# Substitutions in a minibinder against a Vibrio TusA family sulfurtransferase

The target was a TusA family sulfurtransferase from Vibrio: MELNLQAYRCPSAMTQARLAITMAHSSNESLWLHSIEPMLEHHIKAYLASEYPNATLTVFMAKEITEAMQDEWLSDDSLFDEDDLDGATVQCLYCISCR

The starting design was an 80-residue minibinder: SYELRMTVRVLKKNLPYLEQFARDLEEVEGATIEMGVEDDPKSPLFYTARIAIYAASKGRVKLVKRIIDNFVNMMNQDVQ

The site centred on a target helix running through Pro11, Gln16, Leu19, Ala20 and Met23, together with the N-terminal strand and the Tyr8 loop. The binder's first helix lay against that target helix, while its second spanned all three elements.

All structures and binding outcomes here were computed, not measured. Each step was compared with the best design up to that point, called the template.

## M74F

Per the model, M74F probably enhanced recognition of the target. On the binder's second helix, Met74 had touched target Met1, Leu3, Ala20 and Met23. Phenylalanine kept these and added Glu2 and Leu31, suggesting that the ring better filled the largely hydrophobic space between helix and strands. Although binder Gln20 lost contact with target Leu19, this variant became the template.

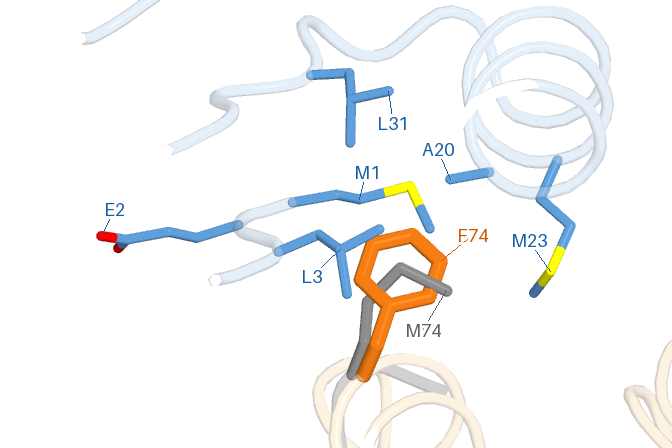
M74F, with the old side chain gray, the new one orange, and target residues including Leu3, Met23 and Leu31 blue. Dashes in these pictures mark polar contacts in a single prediction; a bond that most other predictions lack is treated as absent in the text.

## F71W

When F71W was introduced, the predicted complex was much weaker. Binder Phe71, also on the second helix, had rested against target Gln16, Leu19, Ala20 and Met23. The variant could not be placed reliably, perhaps because the indole was too bulky for that surface. Phe71 stayed.

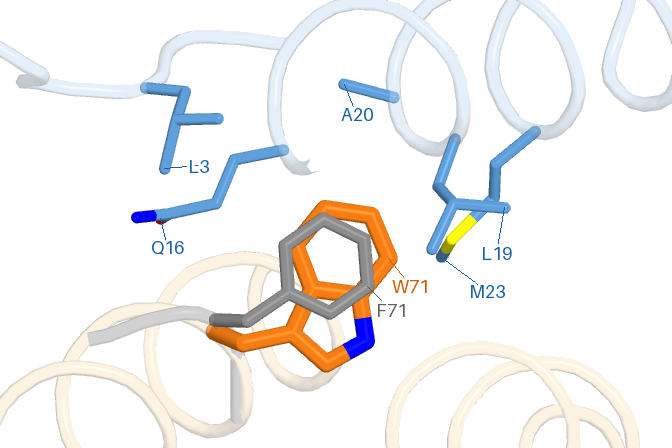
F71W beside target Gln16, Leu19, Ala20 and Met23.

## R66E

Introduced into the template, R66E produced a loss in predicted binding. The binder's second-helix Arg66 had lain against target Tyr8, hydrogen-bonded to the Leu79 backbone and formed a salt bridge with Asp84. Glutamate kept only the bond from its own backbone to Tyr8. A negative charge near Asp84 was plausibly unfavorable, and the substitution was dropped.

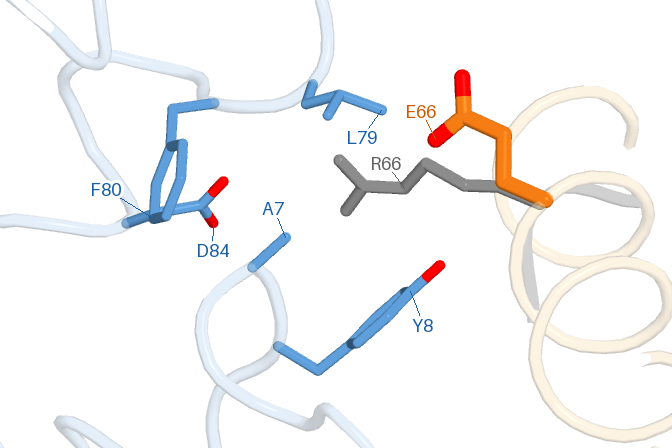
R66E near target Tyr8, Leu79 and Asp84.

## Y17T and V28R

Checked in silico, Y17T with V28R looked like a major downgrade. On the binder's first helix, Thr17 still touched target Met23 but lost tyrosine's hydrogen bond to Ser26. Arg28 traded valine's contact with target Pro11 for a likely repulsive position near target Arg18. New contacts from binder Gln20 and Glu29, to target Leu19 and Ser12 respectively, did not compensate. Both substitutions were discarded, their separate costs unknown.

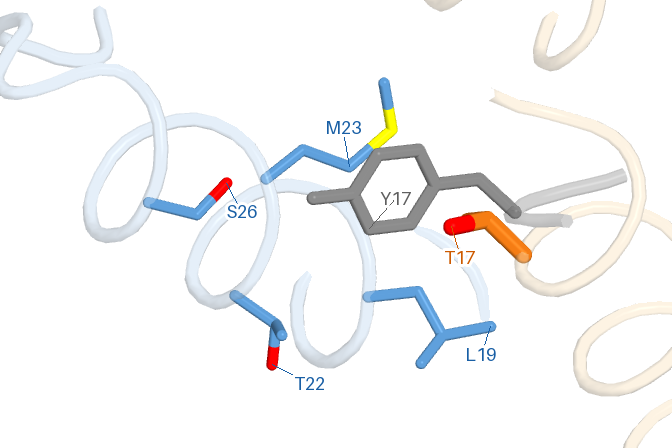
Y17T beside target Met23 and Ser26.

## D24E and N70R

Here D24E with N70R sharply lowered predicted binding, leaving no dependable model of the complex. Binder Asp24 had only grazed target Thr15, whereas binder Asn70 had touched target Tyr8 and hydrogen-bonded to Gln16 and the Asn4 backbone. A long arginine could have disrupted those bonds, but neither substitution was tested alone. Neither was kept.

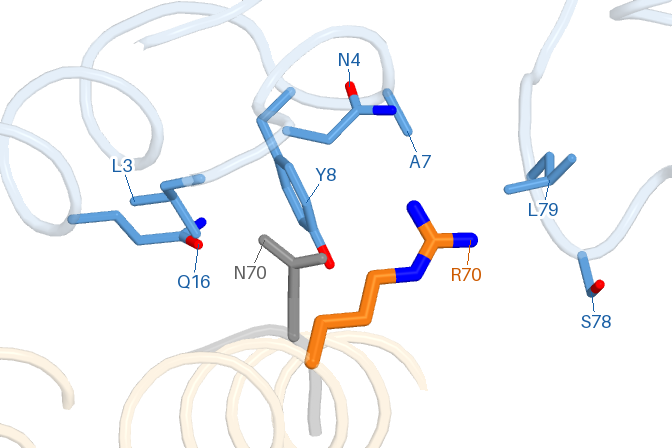
N70R among target Asn4, Tyr8 and Gln16.

## F21V

Per the model, F21V probably impaired recognition. The binder's first-helix Phe21 had covered target Thr15, Gln16 and Leu19. Valine reached only Leu19, which binder Gln20 also touched again. Its short, beta-branched side chain may have suited this helical position poorly, and the template stood.

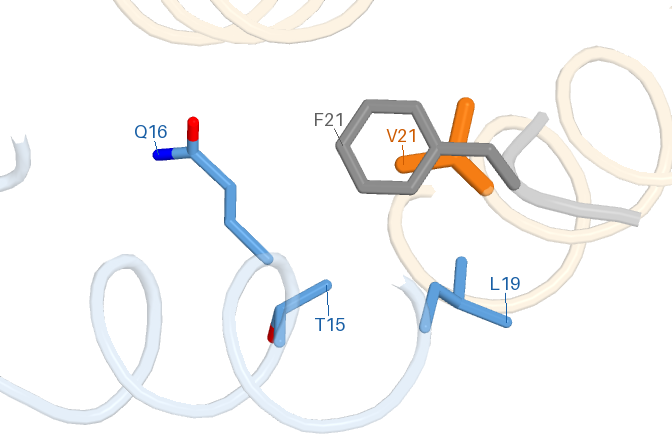
F21V facing target Thr15, Gln16 and Leu19.

## F74E

With F74E, the modelled complex was far weaker. Binder Phe74 had nestled among target Met1, Leu3, Ala20, Met23 and Leu31, where burying a carboxylate would presumably be costly. No trustworthy binding arrangement emerged, and phenylalanine was retained.

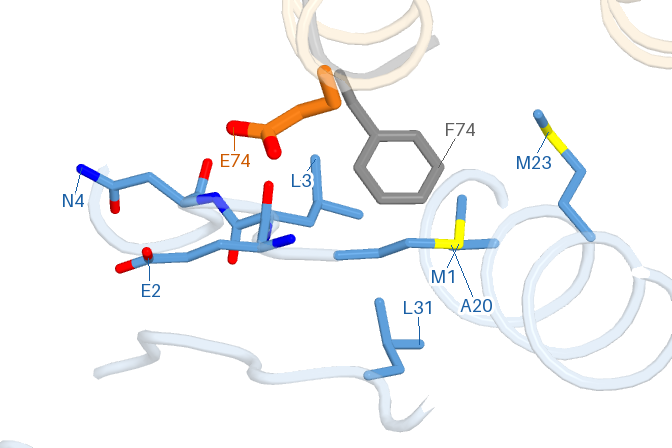
F74E laid onto the earlier design's pose, near target Leu3, Ala20 and Leu31.

## F74M and Q77E

Introduced together, F74M and Q77E produced a large loss in predicted binding. Returning binder position 74 to methionine gave up target Glu2 and Leu31. Binder Glu77 lost glutamine's hydrogen bond to the target Glu2 backbone, consistent with a carboxylate's inability to donate one. Undoing the first step probably explained part of the loss, and Q77E may have added the rest. The pair was dropped.

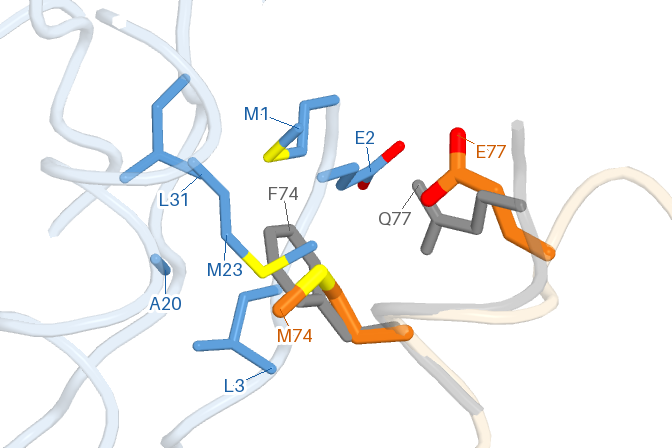
F74M and Q77E beside target Glu2, Leu3 and Leu31.

## N70I

Checked in silico, N70I looked like a severe downgrade. Isoleucine's side chain could not reproduce the hydrogen bonds from binder Asn70 to target Asn4 and Gln16. The binder docked differently, with Ile70 against target Glu2 and Leu93, suggesting that the asparagine helped position the second helix. Asn70 stayed.

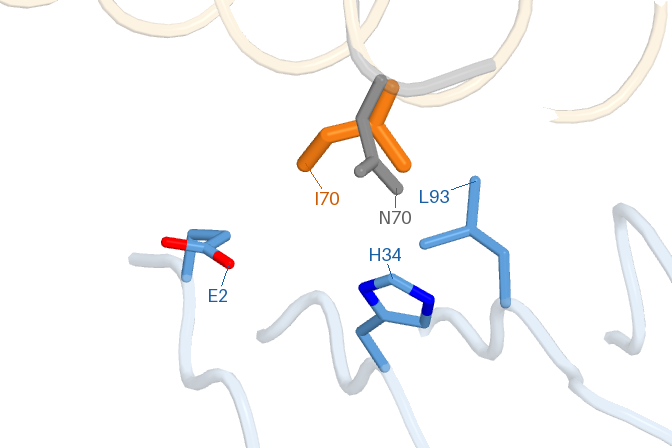
N70I with the old binder laid onto the new pose, near target Glu2, His34 and Leu93.

## Y17H

Here Y17H lowered predicted binding. Binder His17 preserved contact with target Met23 but lacked the hydrogen bond to Ser26, possibly because it was shorter than tyrosine. The template was unchanged.

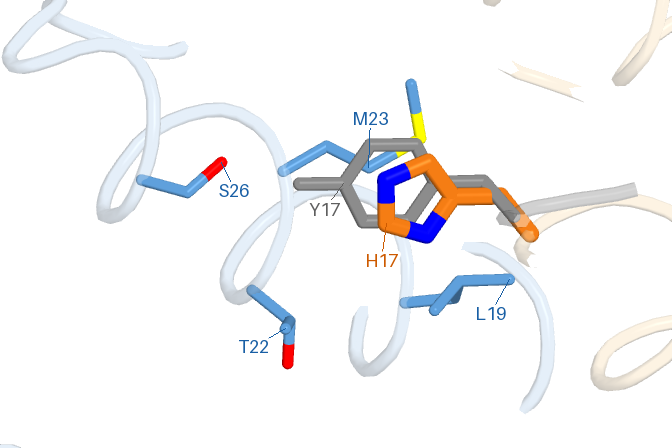
Y17H next to target Met23 and Ser26.

## R66M

Per the model, R66M probably impaired recognition. Binder Met66 kept both the packing and the backbone hydrogen bond with target Tyr8, but lost the links to Leu79 and Asp84. A nonpolar chain apparently could not replace a positive, hydrogen-donating tip, and it was not carried forward.

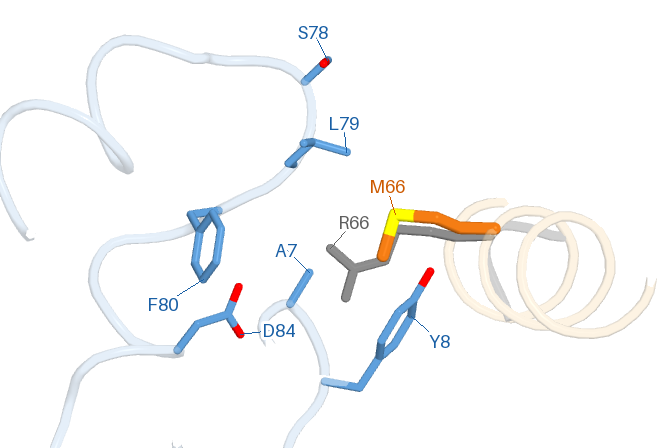
R66M among target Tyr8, Leu79 and Asp84.

## V28L

When V28L was introduced, the predicted complex was much weaker. Binder Leu28 retained valine's contact with target Pro11 and added Thr15, so the contacts did not explain the loss. Valine remained.

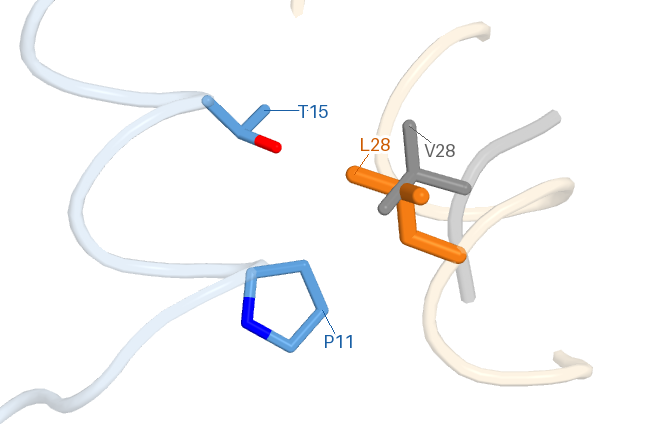
V28L beside target Pro11 and Thr15.

## R66K and I67V

Introduced into the template, R66K and I67V produced a gain in predicted binding. Binder Lys66 lost the salt bridge to target Asp84 but kept arginine's other contacts, adding a hydrogen bond to the Ala7 backbone and packing against Leu79. Binder Val67 touched target Tyr8, Ser12 and Gln16, as isoleucine had. The smaller side chains may have fitted the target's loops better, though neither could be credited alone. Both entered the template.

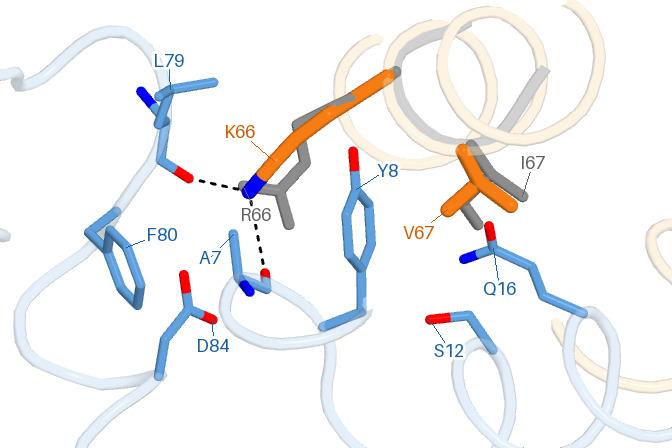
R66K and I67V near target Ala7, Tyr8, Gln16 and Leu79.

## F21P and F74D

Checked in silico, F21P with F74D looked like a steep downgrade, with no reliable placement on the target. Proline removed the binder ring facing target Leu19 and may have distorted the first helix, while aspartate replaced the ring by target Leu3 and Leu31 with a charge. Either could have sufficed, and both were rejected.

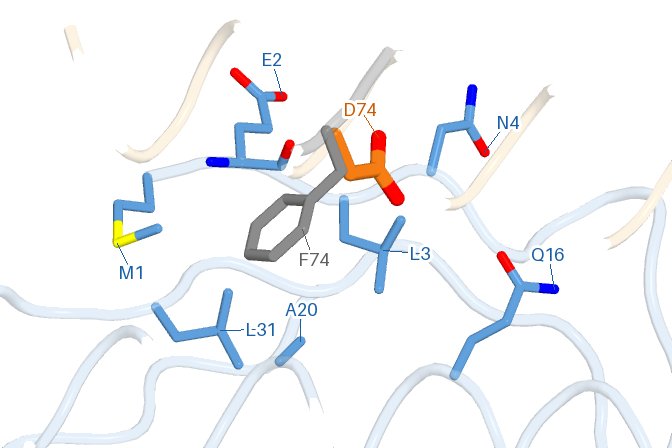
F74D laid onto the earlier design's pose, near target Leu3, Ala20 and Leu31.

## F71R

Here F71R greatly lowered predicted binding, and the model found no convincing complex. The mostly nonpolar patch under binder Phe71, including target Leu19, Ala20 and Met23, probably offered little to a charged side chain. Phenylalanine was kept.

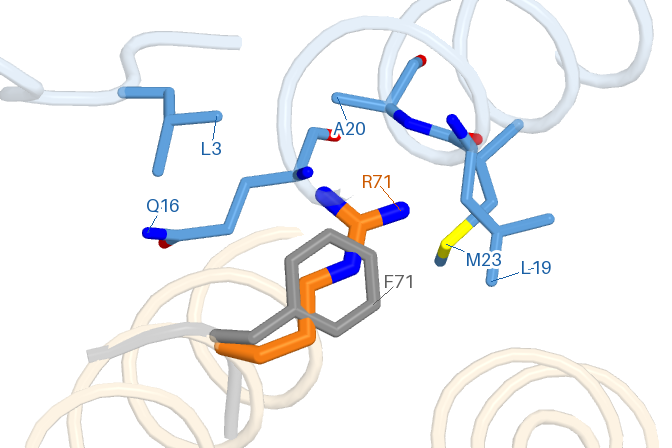
F71R laid onto the earlier design's pose, by target Leu19, Ala20 and Met23.

## R50N

Per the model, R50N probably left recognition intact. On the binder's third strand, neither arginine nor asparagine made lasting contact with the target, which fitted the lack of effect. The template kept Arg50.

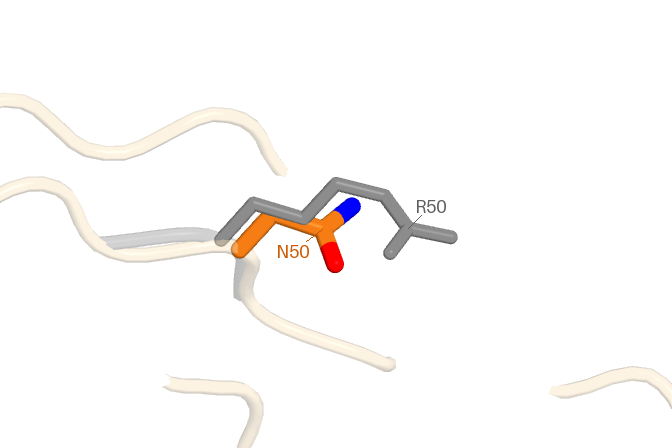
R50N, with no target residue near enough to draw.

## F21L

When F21L was introduced, the predicted complex was tighter, and leucine joined the template. Binder Leu21 kept target Leu19 but gave up Thr15 and Gln16, and binder Val67 lost target Ser12. Contacts did not explain the gain, since valine at position 21 had also touched only Leu19 and fared worse. Leucine's greater reach than valine and its preference for helices may have mattered.

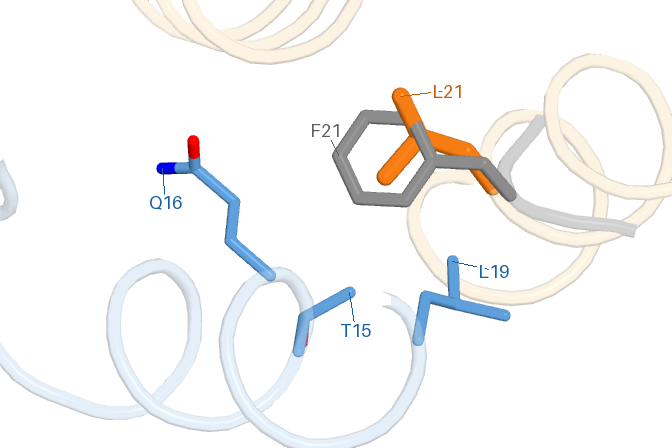
F21L facing target Thr15, Gln16 and Leu19.

## The design with F21L, R66K, I67V and M74F

The best design overall ranked far above the start and had a confidently predicted interface: SYELRMTVRVLKKNLPYLEQLARDLEEVEGATIEMGVEDDPKSPLFYTARIAIYAASKGRVKLVKKVIDNFVNFMNQDVQ

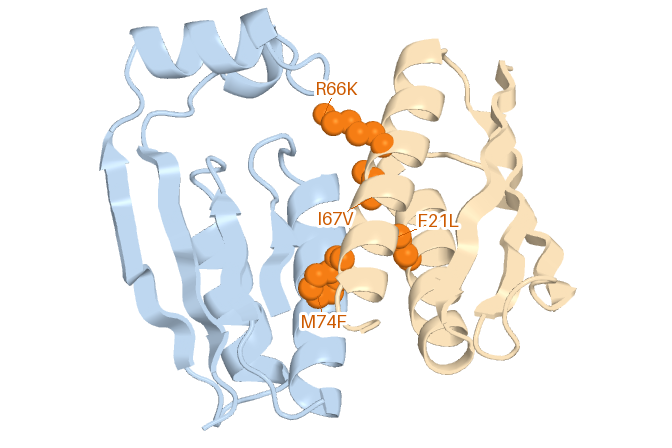
The final complex, with the target pale blue, the binder pale orange and the substituted side chains as orange spheres.

The predictions favored an interface carried mainly by the binder's second helix. Phe71 and Phe74 covered the hydrophobic surface around target Ala20 and Met23, while binder Asn70 and Gln77 hydrogen-bonded to the target's N-terminal backbone. Beside target Tyr8, binder position 66 did best with a positive hydrogen-bond donor, particularly lysine paired with Val67.

On the binder's first helix, the predictions favored Leu21, Val28 and Tyr17, although the tyrosine's bond to target Ser26 was absent from the final model. They argued against charges at binder positions 71 and 74, tryptophan at 71, replacing Asn70, removing the positive charge at 66, valine at 21, and larger side chains at 28.